# Design review: a minibinder for a Flavobacteriaceae response regulator receiver

The target is a response regulator receiver from Flavobacteriaceae.

Target sequence: MKTVNSIYIVDDDPITVFGISKMLGCLVECDDITSFQNGKEALDDIHNRLTSKKGLPDVIFLDINMPILDGWGFLEEFLKLDIPKKIRINIVTSSIDPADYEKWLRYKKTTHHFIDYKNKPIFKIEAQDIEHIDLAS

Starting binder sequence: MKVSGEHFLDLLEEVLTEHAESDEDLQAARDARRETSEFFAEGILPPRLSVDQAIRLFGYMASIALPKQFDAALATFKRRIKVLARRVARNQ

Predicted starting complex, target first:
């Protein structure tokens, strides 16, 4: 199993949270897999971790369509934070709207973080989906 | 249309067992049912599932339990969950 220190699952669908958690248990050794039902709760936890000694997530699975603060709203605020650590953000969405794909391309260009775009449902998580260290640099 | 967790669990184990090719696969099918039943009992999963939710949940469990037979098992489940959901709707 690969070791990752912390993973966020940000999705209001309990079936998706369950499925991603199960697949991660088969792939990684991680004692800190935390889920949030909306972008606001996830962002609040990021802020709490920034002001404490608790480590930030290495990988974030991020749904787009969520109540209160959606995935784009979370990403907009998250990318404003000065975080030197490279974090992998896997956007997981059922959207077929080209505008969402274009948003991903724009955000991807503006940050040192890894941002990938995946269509729901995802039935397989591979090692590259949890890779958060730039081995080529 | 929605189906109960109990109907889902029965169909989950039925389809995985039909596609099992070894004793290891049969045990994986039983483990998948047991583990999923525990998540229903703990309130982690909604007590009733839409057809789309049931298909996603089956896909997650089958990808782990029967990775080699996944495509065939998912196709079987998709057909049967639709029949089950219509039957449940008529009885309500």
């Amino acid at each position: 199993m690969k070791t990752v220190n912390s993973i966020y699952i940000v999705d209001d669908d309990p079936i998706t949270v369950f499925g991603i958690s199960k697949m991660l248990g088969c792939l990684v050794e991680c004692d800190d897999i935390t889920s949030f039902q909306n972008g606001k709760e996830a962002l609040d936890d990021i802020h709490n971790r920034l002001t404490s000694k608790k480590g930030l997530p290495d990988v974030i699975f991020l749904d787009i369509n969520m109540p209160i603060l959606d995935g784009w709203g979370f990403l907009e605020e998250f990318l404003k934070l000065d975080i030197p650590k490279k974090i992998r953000i896997n956007i997981v969405t059922s959207s077929i709207d080209p505008a969402d794909y274009e948003k991903w391309l724009r955000y991807k260009k503006t940050t040192h973080h890894f941002i990938d775009y995946k269509n729901k449902p995802i039935f397989k998580i591979e090692a590259q989906d949890i890779e958060h260290i730039d081995l080529a640099s | 249309m929605k189906v109960s967790g109990e109907h889902f669990l029965d169909l989950l184990e039925e389809v995985l067992t039909e596609h099992a090719e070894s004793d290891e696969d049969l045990q994986a099918a039983r483990d998948a049912r047991r583990e999923t039943s525990e998540f229903f009992a703990e309130g982690i999963l909604p007590p009733r599932l839409s057809v789309d939710q049931a298909i996603r949940l089956f896909g997650y469990m089958a990808s782990i339990a029967l990775p080699k037979q996944f495509d065939a098992a998912l196709a079987t489940f998709k057909r049967r969950i639709k029949v089950l959901a219509r039957r449940v709707a008529r009885n309500q």

All structures and outcomes here are computed predictions, and none has been confirmed by experiment.

## 1. Gln53Phe

Once Gln53Phe is introduced, the binder is predicted to bind about as before. Both side chains rest against target Ile15 from helix 3. Binder Arg56 also gains contact with that isoleucine, but the binder's loop loosens: Leu45 leaves target Phe18, and Pro46 leaves target Pro14 and Ile15. Gain and loss may cancel, and Gln53 stays.

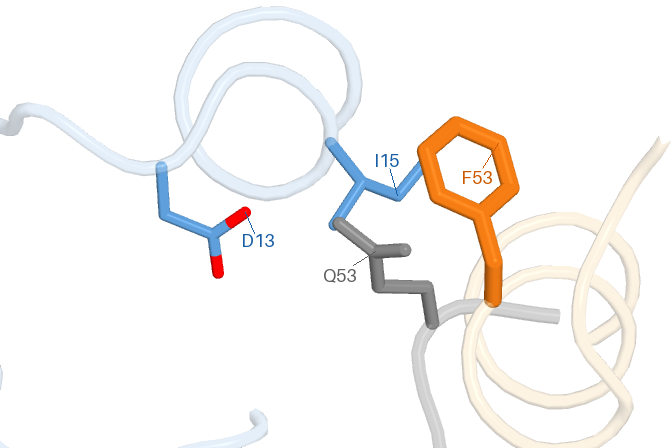
Gln53Phe beside target Asp13 and Ile15, with the old side chain gray, the new one orange and target residues blue. In every panel, a dashed line is a polar contact in that particular model; the text counts only contacts that most of the models share.

## 2. Ile64Val

The prediction for Ile64Val is affinity-neutral. In helix 3, isoleucine lies against target Lys22, whereas valine, one carbon shorter, only grazes it. That contact seems to contribute little in this design. The starting sequence remains the best design so far.

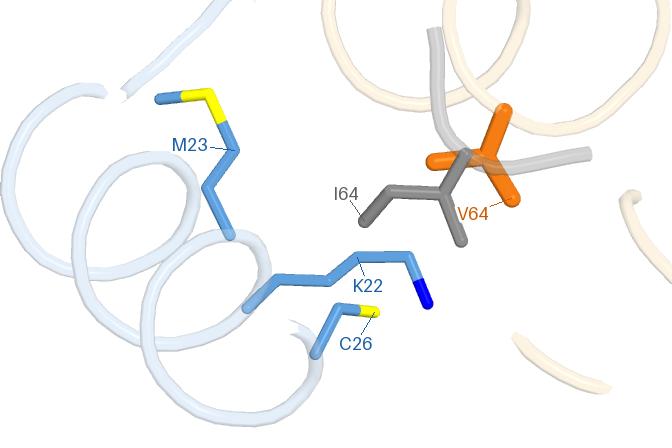
Ile64Val with target Lys22, Met23 and Cys26.

## 3. Leu45Met, Tyr60Leu and Phe70Val

Together, Leu45Met, Tyr60Leu and Phe70Val greatly weaken predicted affinity. In the binder's loop, Met45 keeps target Phe18 and adds Ile15, which binder Pro46 loses. In helix 3, Leu60 retains the tyrosine's contacts with target Ile15, Gly19 and Phe123 but misses Met23. In helix 4, Val70 loses the ring's contact with target Phe123.

Removing two aromatic rings probably leaves this hydrophobic surface poorly covered, although this design cannot apportion the loss. None of the mutations is kept.

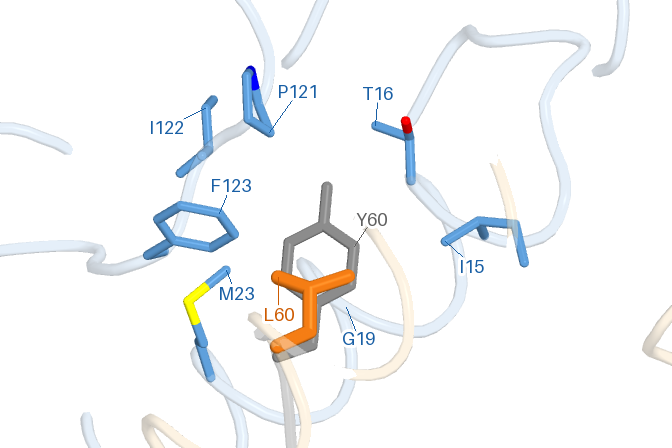
Tyr60Leu among target residues including Ile15, Gly19, Met23 and Phe123.

## 4. Gln53Glu and Leu74Met

With Gln53Glu and Leu74Met, the binder is expected to bind more tightly. Glu53 touches target Ile15 as the glutamine does, while adding a negative charge. In helix 4, Leu74 only skims target Phe123, but Met74 settles against it.

Methionine's longer, flexible side chain suits an aromatic partner and could explain the gain, but neither mutation is tested alone. Both are carried forward.

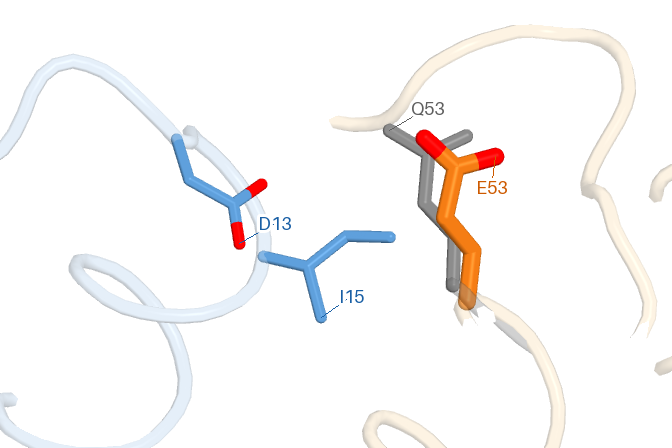
Gln53Glu with target Asp13 and Ile15.

## 5. Phe70Val

The binder carrying Phe70Val underperforms the best design so far in predicted binding. Phenylalanine reaches from helix 4 to target Phe123, while the short, branched valine makes no lasting target contact. Isolated here, the mutation suggests that the contact between the rings matters and that its loss contributes to the outcome of design 3. Phe70 stays.

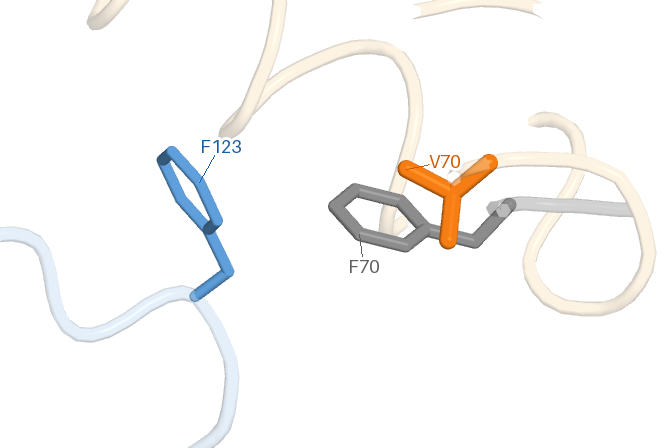
Phe70Val with target Phe123.

## 6. Gly59Leu

With Gly59Leu in place, modelled binding falls far below that of the best design so far. Glycine in helix 3 lies at the edge of contact with target Phe123, and leucine presses directly against it. However, binder Met74 loses that ring, and binder Arg56 shifts from target Pro121 to Ile15. The added side chain probably takes up room needed for the surrounding fit, so Gly59 is retained.

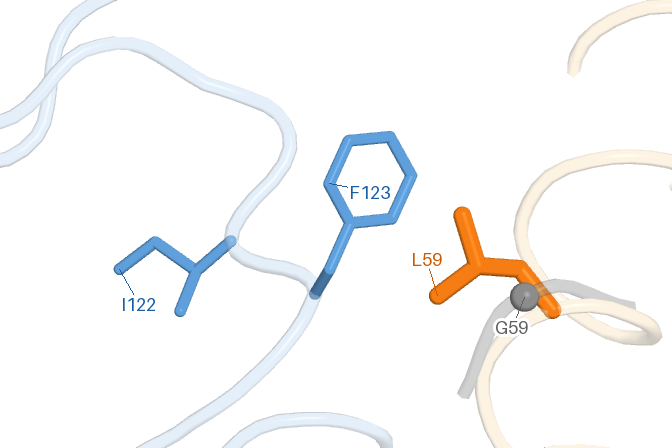
Gly59Leu with target Ile122 and Phe123.

## 7. Glu35Asn and Arg56Lys

Once Glu35Asn and Arg56Lys are made, the binder is predicted to hold the target about as before. Neutral Asn35 in helix 2 gives up the salt bridge to target Lys22. Lys56 in helix 3 preserves the salt bridge to target Asp13 while trading Pro121 for Ile15.

Elsewhere, binder Phe39 meets target Lys22 and binder Ser63 meets target Phe123. The lost bridge appears either dispensable or compensated. Neither mutation is kept.

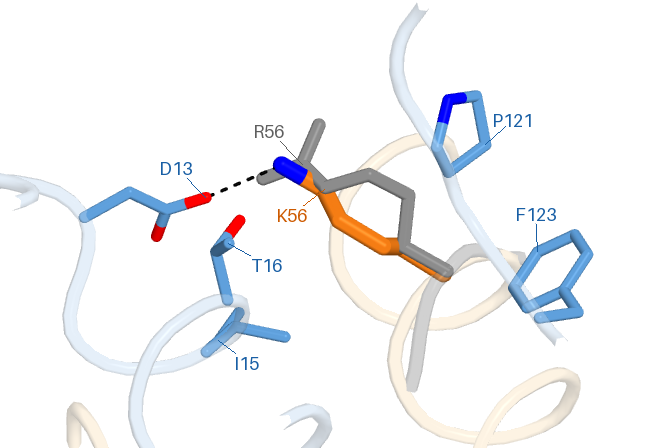
Arg56Lys with target Asp13, Ile15, Thr16, Pro121 and Phe123.

## 8. Gly59Met

The prediction for Gly59Met is strongly affinity-reducing. Methionine reaches target Pro121 and Phe123, where glycine only brushes the latter. Around it, binder Met74 loses target Phe123, binder Tyr60 loses target Thr16, and binder Arg56 moves from target Pro121 to Ile15. Even a flexible, unbranched side chain seems to crowd this part of helix 3. Gly59 stays.

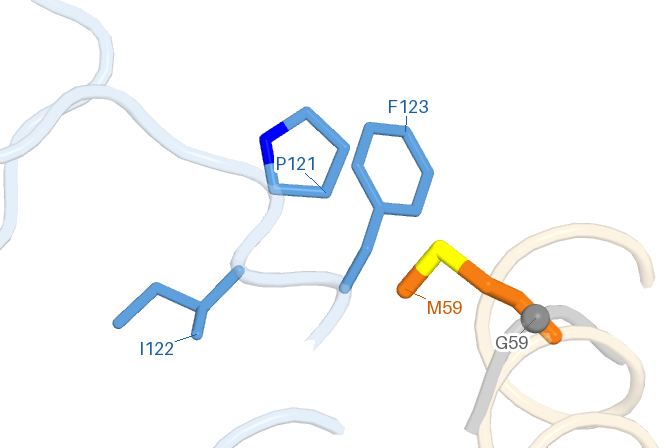
Gly59Met with target Pro121, Ile122 and Phe123.

## 9. Phe70Tyr

Phe70Tyr sharply weakens computed affinity for the target. Tyrosine adds only a hydroxyl, yet the close contact with target Phe123 becomes marginal. Binder Met74 also loses that ring, and binder Arg56 loses target Pro121. A plausible reading is that this snug, nonpolar site cannot take the polar group without rearranging. Phe70 is retained.

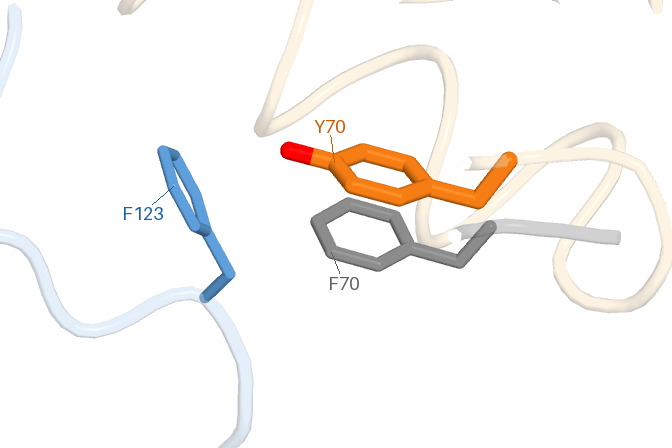
Phe70Tyr with target Phe123.

## 10. Glu35Asp and Ile55Met

With Glu35Asp and Ile55Met, the binder is expected to bind about as tightly as the best design so far. The shorter Asp35 still forms the salt bridge to target Lys22, and position 55 in helix 3 only grazes target Phe123 with either side chain. Binder Ser63 gains contact with target Phe123, and binder Ile64 with target Met23, to no evident benefit. Neither mutation is carried forward.

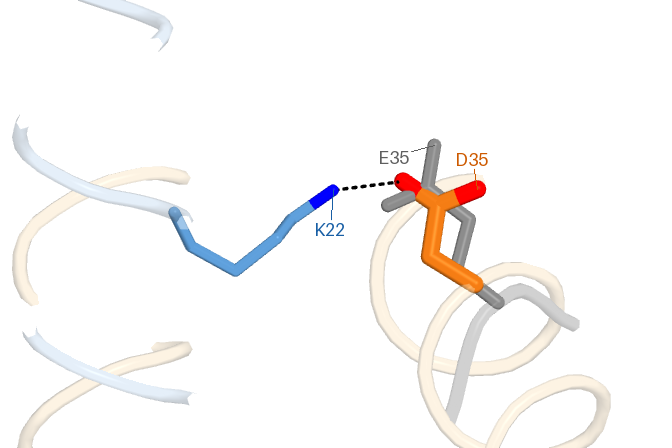
Glu35Asp with target Lys22.

## 11. Ile44Leu

Carrying Ile44Leu, the binder outperforms the best design so far in predicted binding. This loop residue hardly reaches target Pro14 before or after, so its own contacts do not explain the result.

The new contacts lie elsewhere: binder Phe39, Ser63 and Ile64 meet target Lys22, Phe123 and Met23, respectively. The binder may seat differently, but each of these contacts also appears in design 7 or 10 without a gain. Leu44 is kept.

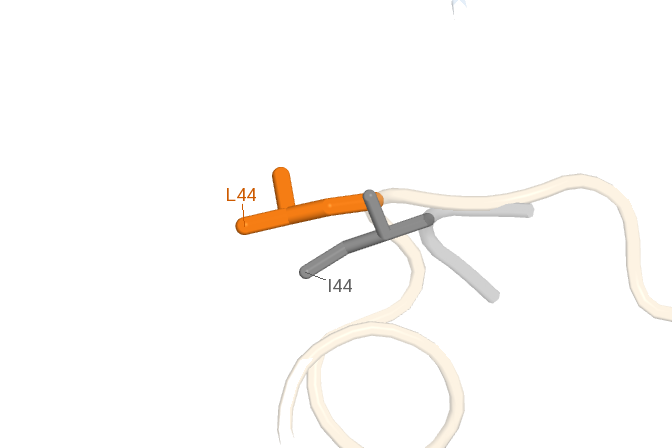
Ile44Leu, with no target residue close enough to be drawn.

## 12. Glu35Gln

With Glu35Gln in place, the binder roughly matches the best design so far in modelled affinity. Glutamine keeps the size of glutamate but removes its charge, replacing the salt bridge to target Lys22 with glancing contact at target Phe18 and Lys22. As design 7 suggests, the bridge seems to add little, perhaps because water competes for both charges. Glu35 stays.

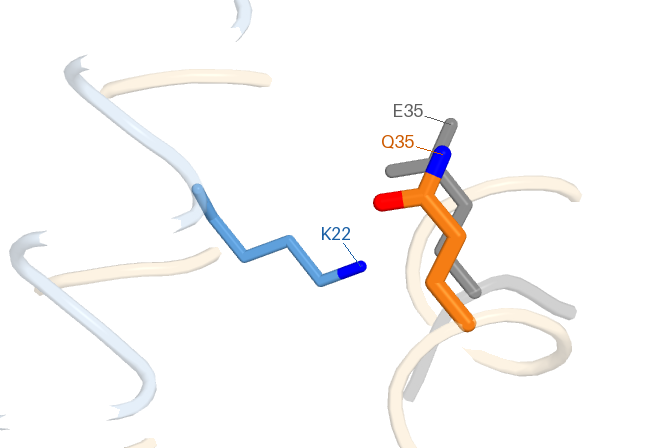
Glu35Gln with target Lys22.

## 13. Phe39Ala

Once Phe39Ala is introduced, the binder is predicted to bind more tightly. Phenylalanine in helix 2 lies against target Phe18 and Lys22, and alanine keeps only the contact with Phe18. No new contact accounts for the gain. The large ring may hinder a close fit where a methyl group is enough. Ala39 is carried forward.

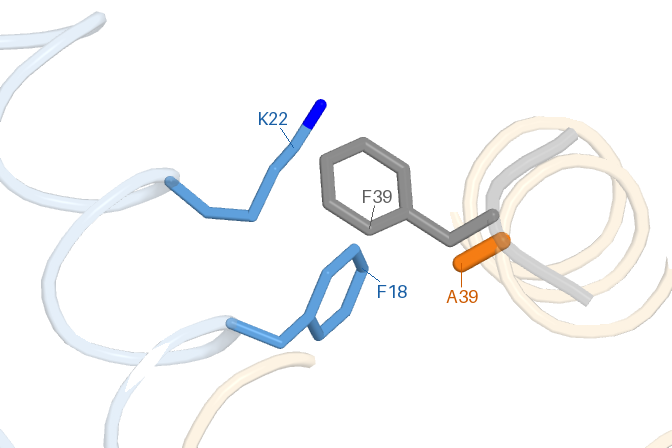
Phe39Ala with target Phe18 and Lys22.

## 14. Leu49Asn, Arg56Val and Gly59Phe

The combination of Leu49Asn, Arg56Val and Gly59Phe is computed to be affinity-reducing. Position 49 in strand 2 stays at the fringe of target Ile15. Binder Val56 exchanges the salt bridge to target Asp13 for nonpolar contact with Ile15, and binder Phe59 extends to target Ile122 and Phe123.

Meanwhile, binder Tyr60 loses target Ile15, and binder Ser63 loses both its packing against target Phe123 and its hydrogen bond to that residue's backbone. Crowding at position 59 would fit designs 6 and 8, though it is not isolated here. All three mutations are dropped.

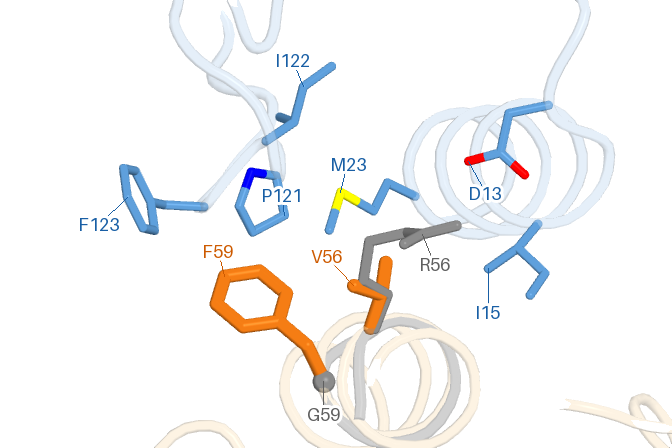
Arg56Val and Gly59Phe with target residues including Asp13, Ile15, Ile122 and Phe123.

## 15. Leu57Phe

Leu57Phe weakens predicted affinity for the target. Either side chain contacts target Ile15 and Phe18 from helix 3, but the neighbors change. Binder Ala39 and Leu45 lose target Phe18 as binder Leu44 gains it, and binder Pro46 loses target Pro14. The bulkier ring probably displaces helix 2 and the adjoining loop. Leu57 stays.

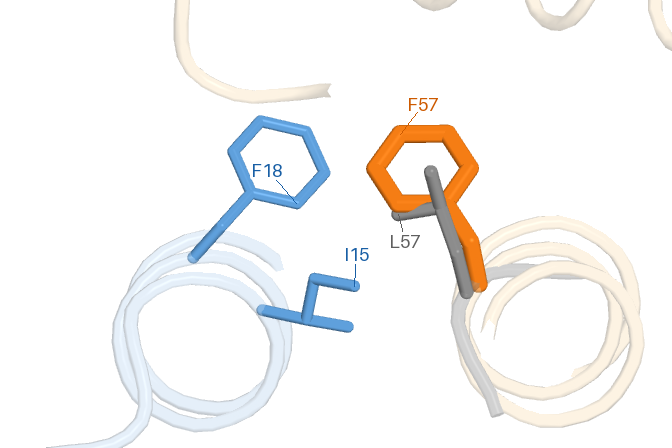
Leu57Phe with target Ile15 and Phe18.

## 16. Ala28Gly, Thr36Asn and Arg56Val

With Ala28Gly, Thr36Asn and Arg56Val, the binder is expected to bind more tightly. In helix 2, position 28 has no stable target contact either way, while Asn36 rests against target Phe18, which threonine only skims. Binder Val56 gives up the salt bridge to target Asp13 and nestles against target Ile15 and Pro121, both suitable partners for a nonpolar side chain. Binder Met61 also gains target Lys22.

Closer packing may outweigh the lost charge pair, but no single mutation can take the credit. All three are kept.

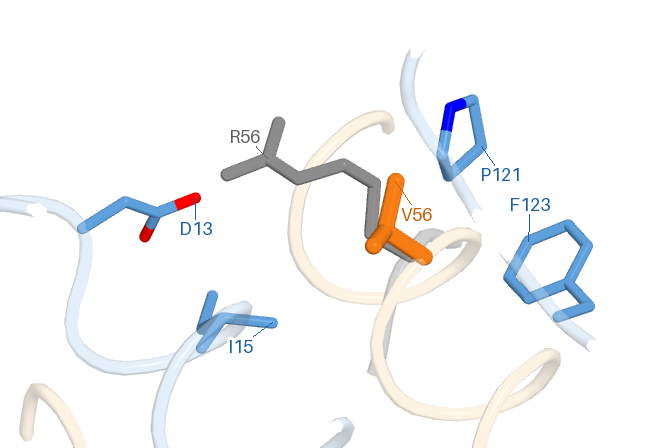
Arg56Val with target Asp13, Ile15, Pro121 and Phe123.

## The resulting binder

Design 16 is the best overall, with a confidently modelled interface and far better predicted binding than the start. It carries Ala28Gly, Thr36Asn, Phe39Ala, Ile44Leu, Gln53Glu, Arg56Val and Leu74Met.

Final binder sequence: MKVSGEHFLDLLEEVLTEHAESDEDLQGARDARRENSEAFAEGLLPPRLSVDEAIVLFGYMASIALPKQFDAAMATFKRRIKVLARRVARNQ

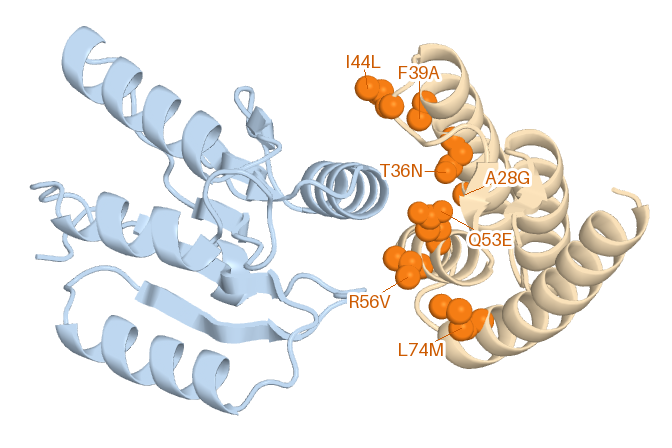
The whole final complex, with the target pale blue, the binder pale orange and side chains that differ from the start as orange spheres.

## What this target wants from a binder

The predictions favor a close, largely nonpolar fit over the target's helical surface from Pro14 to Cys26 and its loop at Pro121 and Phe123. Binder helix 3 carries much of this interface. Its Tyr60 spans target Ile15, Thr16, Gly19, Met23 and Phe123, flanked by the aliphatic binder residues Val56, Leu57, Met61 and Ile64. Binder Leu45 and Pro46 extend the coverage from the loop.

Around target Phe123, the favored binder arrangement is glycine at 59, phenylalanine at 70 and methionine at 74, with Ser63 supplying a hydrogen bond to the target backbone. Near target Phe18, the predictions prefer alanine at binder position 39 and leucine at 57 over phenylalanine at either. They also prefer leucine to isoleucine at 44. Support for binder Glu53 and Met74, and for Gly28, Asn36 and Val56, applies only to each group as a whole.

Salt bridges to target Asp13 and Lys22 appear optional. The changes to avoid in the binder, according to the predictions, are a bulky side chain at 59, a phenyl ring at 39 or 57, and either shrinking Phe70 to valine or adding a hydroxyl to it.